Designing a nanobody against a DUF2199 domain-containing protein

The target is a DUF2199 domain-containing protein from Alphaproteobacteria, possibly one domain of a longer chain. Its sequence is: MPMSFICSTCGQTHEGFPALAFKAPAPWDWASEEERAANWKLQSDFCRFKDTDFYVRAVLALPIIGSDQTLEFGVWSTLSRTNFDRYWDSFEDDDQSKLGPMFGWFSNALPGYPETMGLKCQVLPQDHRQRPEVELEPTDHPLAIHQREGITLDEAAEYYHAHVAG

The starting binder is a nanobody of 116 residues: EVQLVESGGGQVETGGSLRLSCQASGSLSSLWLVAWFRQRPGKEREFVATIFIVSGRITYGSSVKGRFTISRDNAKSTVYLQMNSLKPEDTAVYYCYAPKGEEVSWGQGTQVTVSS

Predicted starting complex, target first:
Amino acid sequence: MPMSFICSTCGQTHEGFPALAFKAPAPWDWASEEERAANWKLQSDFCRFKDTDFYVRAVLALPIIGSDQTLEFGVWSTLSRTNFDRYWDSFEDDDQSKLGPMFGWFSNALPGYPETMGLKCQVLPQDHRQRPEVELEPTDHPLAIHQREGITLDEAAEYYHAHVAG
Amino acid sequence: EVQLVESGGGQVETGGSLRLSCQASGSLSSLWLVAWFRQRPGKEREFVATIFIVSGRITYGSSVKGRFTISRDNAKSTVYLQMNSLKPEDTAVYYCYAPKGEEVSWGQGTQVTVSS
């Protein structure tokens, strides 16, 4: 249940924190318009470069300490050809959780963190036609620490005002 | 390379319970996750449950949620699958699974048969 609170950064009342969402994996953003047209295919939940590189849209959630709320990011991860095909072939199913965890490389650079491109992750397909979730490898990278330990409400508010609402 | 050995399979009546064990050759703390998959007759291998070792996150396949519980014993380097309210549809070979980097290790499997 989301709760309102008085933000320590701006002094106003907020009703939680909207997700920051990336429309594409970073390599798509790096490509020229000519290369995108020639070699890339981007859809809402899928992206591919030729027949060699495959990406899926997923959710990274950072728990907020002392709350039921999360700071959520719409992100992209690679998948192997085999796992991409498994996910693609079952996309119309109500429940893809039967696929289980799938290795991937985190494919967005999140502002406010040291380089996040290339972090190892597990992509977890979900039931009820929800997007897969991402669990980062438990390293000392600050984003991985935040995912497993949570962030404070003040940290979430600061992030929101610095990178989402600003 | 991680060696995984499953045990605890057998035959049980509908509504019954079984506990499967997956013993890893090294410390569980060196693993990212341990998962259970199963292969029902005539079907592809499907995900059952996983536990992420460091974070403690647990997820279940929708067909077993509420009936199966995954747990671990670090001292014994063992992950368990407690299977309750078993149905004939749970009849399968159950496999333990652990990724190591980009490689994966599978156990040899243990048969679970649920009679009607």
């Amino acid at each position: 249940m989301p709760m309102s609170f008085i933000c320590s950064t701006c002094g106003q009342t907020h009703e939680g924190f909207p997700a920051l969402a990336f429309k594409a994996p970073a390599p798509w953003d790096w490509a020229s318009e000519e290369e995108r047209a020639a070699n890339w295919k981007l859809q809402s939940d899928f992206c591919r470069f030729k027949d060699t590189d495959f990406y899926v849209r997923a959710v990274l959630a950072l728990p907020i300490i002392g709350s039921d709320q999360t700071l959520e990011f719409g992100v992209w991860s690679t998948l192997s050809r085999t796992n991409f095909d498994r996910y693609w072939d079952s996309f119309e199913d109500d429940d893809q959780s039967k696929l289980g965890p799938m290795f991937g490389w985190f494919s967005n650079a999140l502002p406010g963190y040291p380089e996040t491109m290339g972090l190892k992750c597990q992509v977890l397909p979900q039931d009820h036609r929800q997007r897969p979730e991402v669990e980062l490898e438990p390293t000392d990278h600050p984003l991985a620490i935040h995912q497993r330990e949570g962030i404070t409400l003040d940290e979430a508010a600061e992030y929101y005002h610095a990178h989402v609402a600003g | 390379e991680v060696q995984l050995v499953e045990s605890g399979g057998g035959q049980v009546e509908t509504g019954g319970s079984l506990r499967l064990s997956c013993q890893a050759s090294g410390s569980l703390s060196s693993l990212w996750l341990v998962a259970w998959f199963r292969q029902r007759p005539g079907k592809e291998r499907e995900f059952v449950a996983t536990i992420f070792i460091v974070s403690g996150r647990i997820t279940y396949g929708s067909s077993v949620k509420g009936r199966f519980t995954i747990s671990r014993d670090n001292a014994k380097s063992t992950v368990y699958l407690q299977m309750n309210s078993l149905k004939p549809e749970d009849t399968a070979v159950y496999y333990c699974y652990a990724p190591k980097g980009e490689e994966v290790s599978w156990g040899q499997g243990t048969q679970v048969t649920v009679s009607s």

Residues are numbered sequentially along each chain, with no antibody numbering scheme. Every structure here is modelled and every binding effect predicted, not measured.

The site spans several strands of the target and their neighbouring loops. It offers the nonpolar side chains of F103, W105 and L124, the prolines P101 and P138, polar Q122, basic K120, and acidic E133, E135 and E137. Each step edits the baseline, meaning the best design so far, and edits always name binder residues.

Can the W32F+F52M variant out-bind the starting design? No, it is predicted to fall short. In CDR1, W32 lies against the target's F103, K120 to Q122, and L136 to P138, while F52 in CDR2 rests on Q122, L124 and E135. The variant has no reliable modelled position on the target. Both replacements stay hydrophobic, so size and shape may matter here as well.

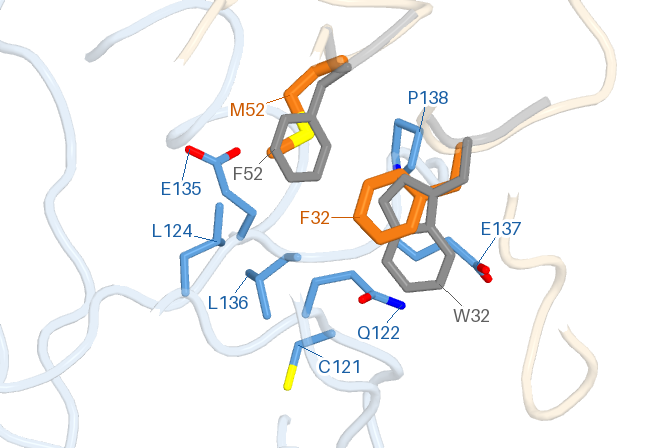
W32F+F52M near target Q122, L124 and E135 to P138, with old side chains in gray, new ones in orange and target residues in blue. The close-ups each come from a single predicted structure, whose polar contacts are dashed; only those that persist from model to model count as bonds in the text.

Suppose W32G+F52W were present. Would the nanobody become a poorer binder? Yes, a much poorer one by prediction, with no dependable placement. Glycine removes the whole side chain at 32, and tryptophan adds bulk at 52. A larger ring at one position apparently cannot make up for a missing ring at the other, though either edit could be harmful.

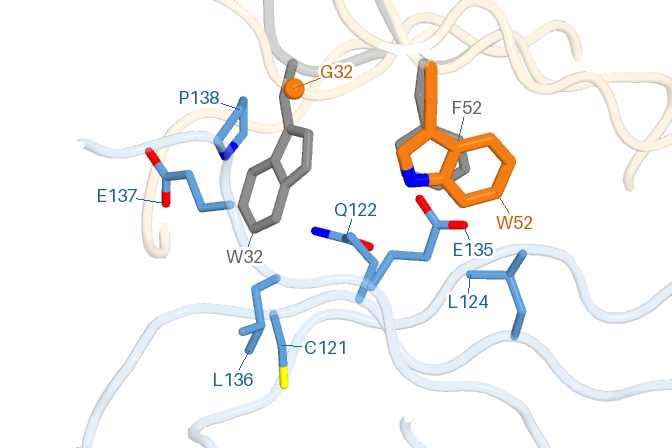
W32G+F52W with target C121, Q122, L124 and E135 to P138.

Should we expect S55Y+R57K to bind worse than the baseline? No, it is predicted to bind far better. Both positions are in CDR2. S55 makes a hydrogen bond to the target's E135, whereas Y55 reaches further, lying against E135, P138 and R148 and hydrogen bonding to the backbone of L136. K57 keeps arginine's salt bridges to E133 and E135 and also packs against E135. Elsewhere, the binder's T59 meets L124 and its S62 meets D127. Covering more surface while keeping the charge pairs probably helps, but the credit belongs to the edits jointly. Both enter the baseline.

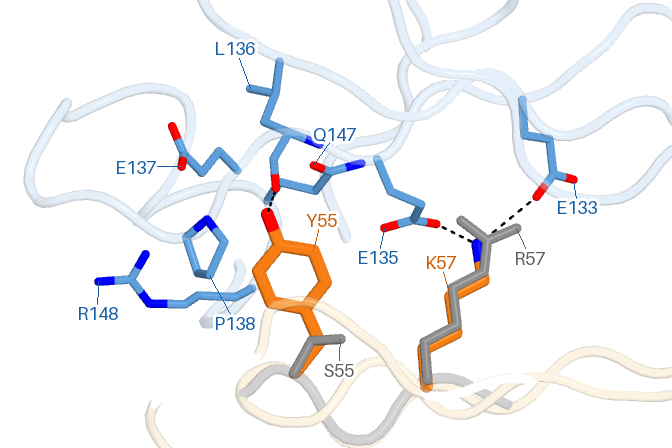
S55Y+R57K with target E133, E135 to P138, Q147 and R148.

What consequence does G101R have? Predicted binding becomes much weaker. This CDR3 glycine only grazes the target's F103. Arginine forms a salt bridge with E137, but it also brings positive charge close to the target's K120. Repulsion may outweigh the new pairing, and the loop may miss glycine's flexibility. A salt bridge has to be judged together with its neighbours.

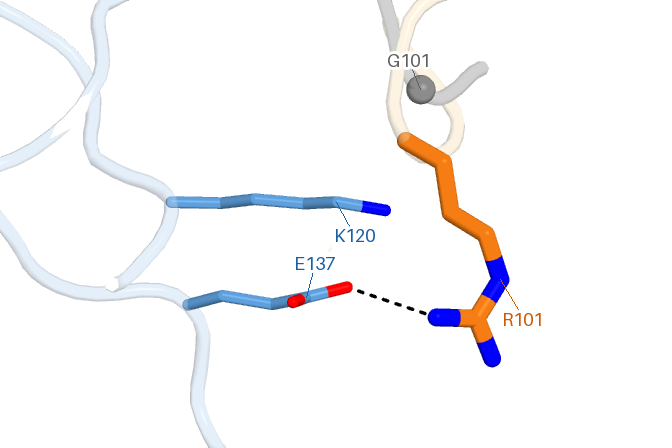
G101R with target K120 and E137.

Can W32Q+F52K out-bind the baseline? No, it is expected to fall far short, and the model cannot place it with confidence. The broad aromatic faces that cover the target around Q122 give way to flexible, polar side chains. Lysine might seem a good partner for nearby E135, but any such benefit appears too small to offset these changes.

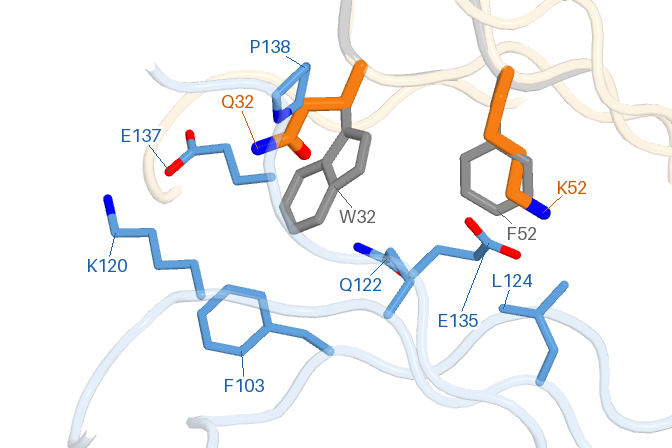
W32Q+F52K, laid onto the earlier design's pose, with target F103, K120, Q122, L124, E135, E137 and P138.

If L33R+E102L were present, would the binder be poorer? Yes, far poorer in the prediction. L33 in CDR1 sits against the target's P101 and Q122, and E102 in CDR3 against its F103 and W105. Leucine looks reasonable beside those aromatic rings, while arginine puts a long, charged group where a compact, nonpolar one sat. With no trustworthy arrangement for the variant, we cannot tell which edit does the damage.

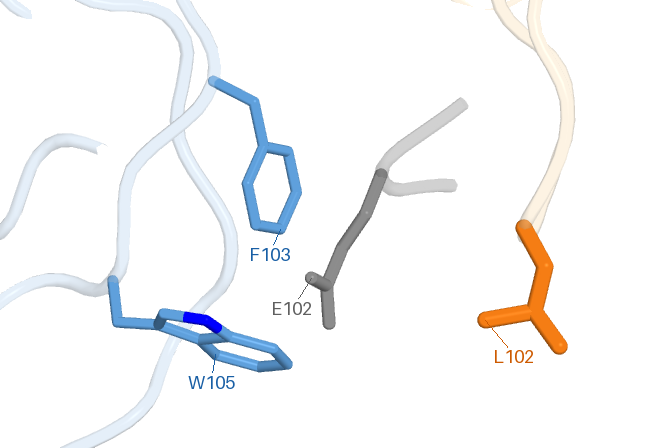
E102L, laid onto the earlier design's pose, with target F103 and W105.

Should L33Q+Y97V bind worse than the baseline? Yes, it is predicted to bind much worse, and its placement is uncertain. Glutamine makes the contact with the target's P101 and Q122 more polar. Y97, at the base of CDR3, only brushes P101, so its contacts explain little, although its ring might support the nanobody's own structure.

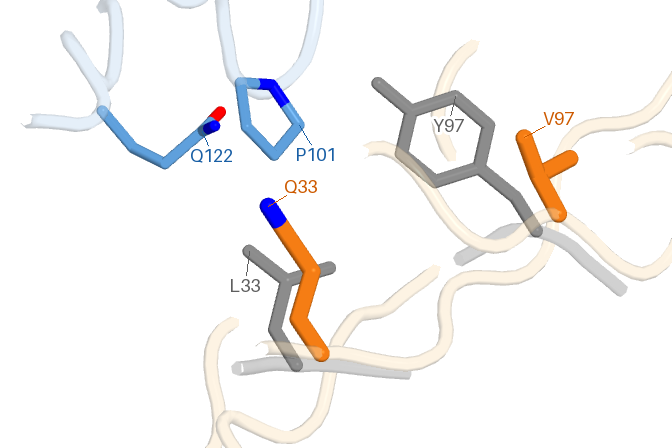
L33Q+Y97V with target P101 and Q122.

What does W32K+P99I do to binding? Computed binding becomes far weaker, with no convincing fit to the target. Lysine cannot reproduce tryptophan's flat surface and could bring a like charge near the target's K120. P99 in CDR3 has only a glancing contact with Q122, but isoleucine could change the loop's shape. The two effects cannot be separated.

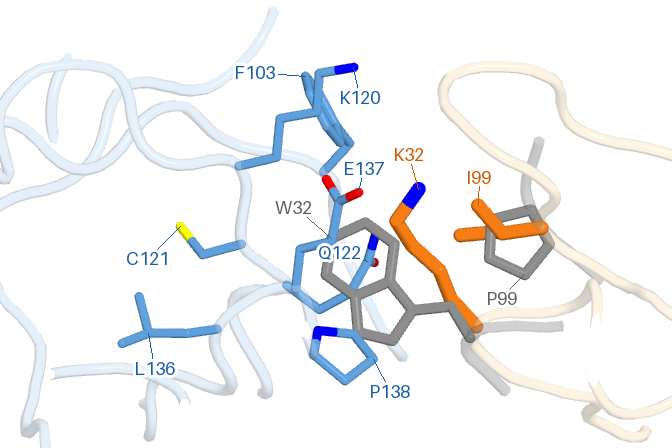
W32K+P99I with target F103, K120 to Q122 and L136 to P138.

Can V54A+P99A out-bind the baseline? Yes, the prediction says it can. In CDR2, A54 rests on the target's P138 as valine did, and A99 skims Q122 as proline did. The contacts do not explain the gain. Smaller side chains may let the loops settle more comfortably, but that is conjecture. Both edits are carried forward.

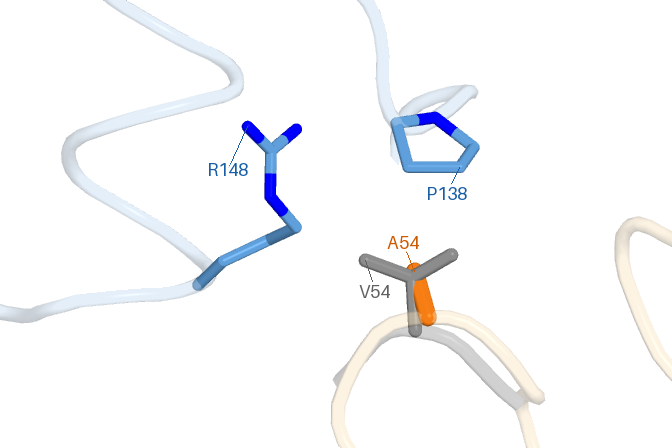
V54A with target P138 and R148.

Suppose we add F52Y. Does that make a poorer binder? Yes, a poorer one by prediction. Tyrosine keeps the contacts with the target's Q122 and E135 but loses L124, which the binder's framework residue F47 now touches. The binder's Y55 also shifts, trading a hydrogen bond to E135 for packing against it and a bond to the backbone of Q147. With only a hydroxyl added, the likely lesson is that this spot suits a ring with a nonpolar tip.

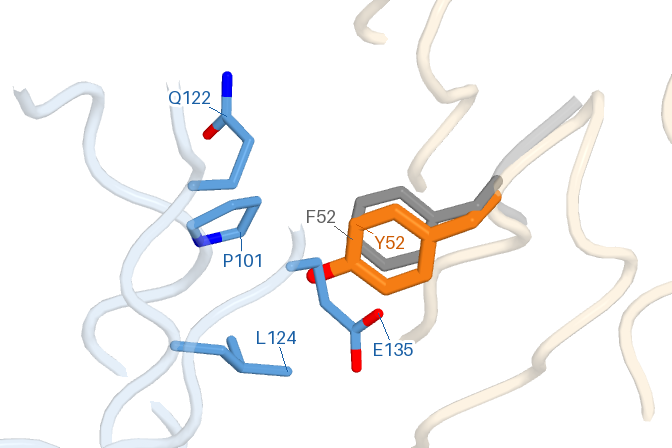
F52Y with target P101, Q122, L124 and E135.

Should we expect T50W+E102S to bind worse? Yes, far worse than the baseline, and the model finds no reliable pose. T50 in CDR2 has no consistent contact with the target, so tryptophan may be adding bulk where there is no room. Serine, meanwhile, is probably too short to lie against the target's F103 and W105 as glutamate does.

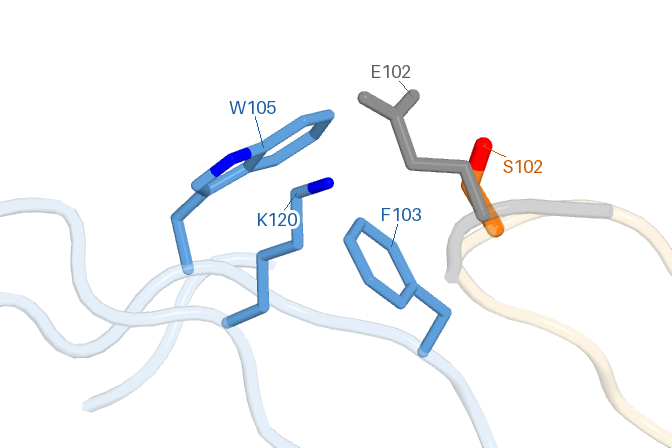
E102S with target F103, W105 and K120.

What consequence does L33A+Y97H have? Predicted binding weakens greatly. Alanine loses leucine's hold on the target's P101 and Q122, and histidine loses tyrosine's faint touch on P101. The binder's W32, though unedited, also loses contact with L136. This suggests that one or both of the original residues help to seat the tryptophan.

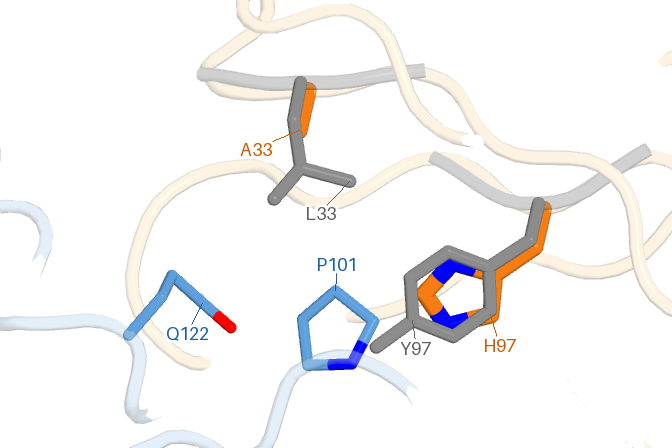
L33A+Y97H with target P101 and Q122.

Can F52Y+K57H out-bind the baseline? No, it is computed to fall far short. Y52 again loses the target's L124. H57 hydrogen bonds to E135, but lysine's salt bridges to E133 and E135 are gone, and a new contact between the binder's F47 and the target's S97 does not compensate. Because F52Y alone costs less, the extra loss points to histidine, which is shorter and mostly uncharged at neutral pH.

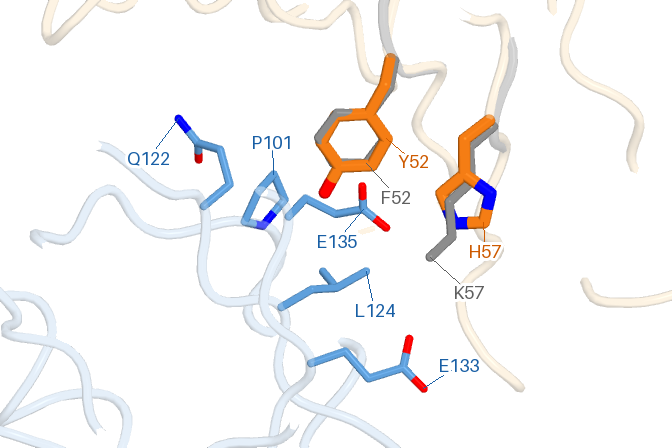
F52Y+K57H with target P101, Q122, L124, E133 and E135.

Suppose Y55R were present. Would the binder become poorer? No, it is predicted to become better. In the current baseline, Y55 hydrogen bonds to the target's E135 and leans on R148. Arginine forms a salt bridge with E135, hydrogen bonds to the backbone of Q147, and lies along Q147 and R148. The binder's E102 also gains contact with K120. Arginine seems to keep tyrosine's reach while adding a charge that suits E135, even with the target's R148 close by. The edit joins the baseline.

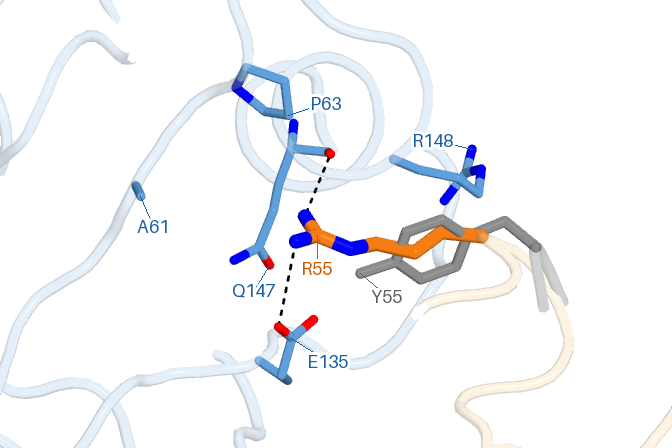
Y55R with target A61, P63, E135, Q147 and R148.

Should W32Q+L33I bind worse than the baseline? Yes, it is expected to bind much worse. I33 keeps leucine's contacts with the target's P101 and Q122. Q32 still reaches Q122, E137 and P138, but loses F103, K120, C121 and L136, including the hydrogen bond that tryptophan now makes to the L136 backbone. The binder's K57 stops packing against E135, and its E102 slips off W105 and K120. The missing tryptophan is the likelier cause, though neither edit is tested alone.

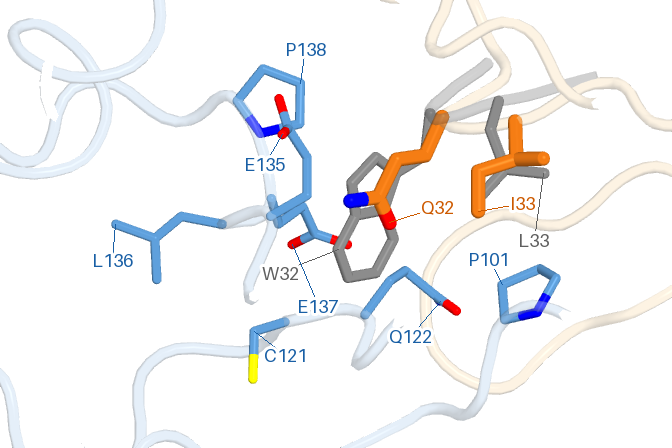
W32Q+L33I with target P101, C121, Q122 and E135 to P138.

The best design overall therefore carries V54A+S55R+R57K+P99A. It is predicted to bind far better than the start, with a confidently modelled interface. Its sequence is: EVQLVESGGGQVETGGSLRLSCQASGSLSSLWLVAWFRQRPGKEREFVATIFIARGKITYGSSVKGRFTISRDNAKSTVYLQMNSLKPEDTAVYYCYAAKGEEVSWGQGTQVTVSS

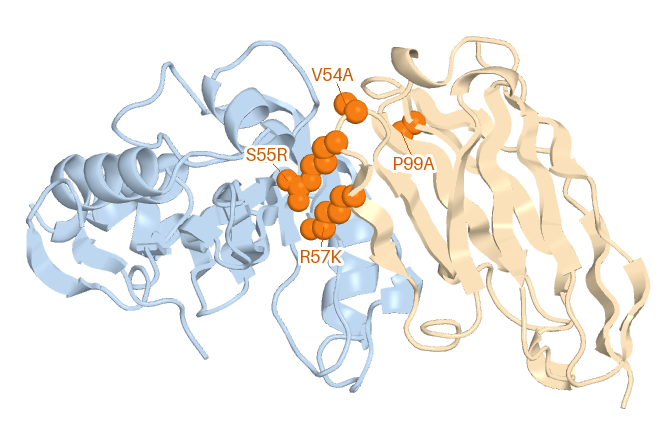
The whole final complex, with the target in pale blue, the binder in pale orange and side chains that differ from the start as orange spheres.

So what does this target want? The predictions favor an aromatic and nonpolar centre: binder W32 spread from the target's F103 to P138, L33 against P101 and Q122, and F52 against Q122 and L124. Every variant that changes one of these fares worse, though only F52Y is tested alone. Around them, the binder's E102 lies against F103, W105 and K120, while framework residues F47 and S62, never edited, hold the target's D95 to P101 stretch through packing and hydrogen bonds.

Beside that centre, the predictions favor long, positive side chains at binder positions 55 and 57, with arginine reaching E135 and Q147 and lysine pairing with E133 and E135. Alanines at 54 and 99 are favored as a pair. The predictions argue against shrinking the central side chains or making them polar, against giving up the charge at 57, and against arginine at binder position 101, where it approaches the target's K120.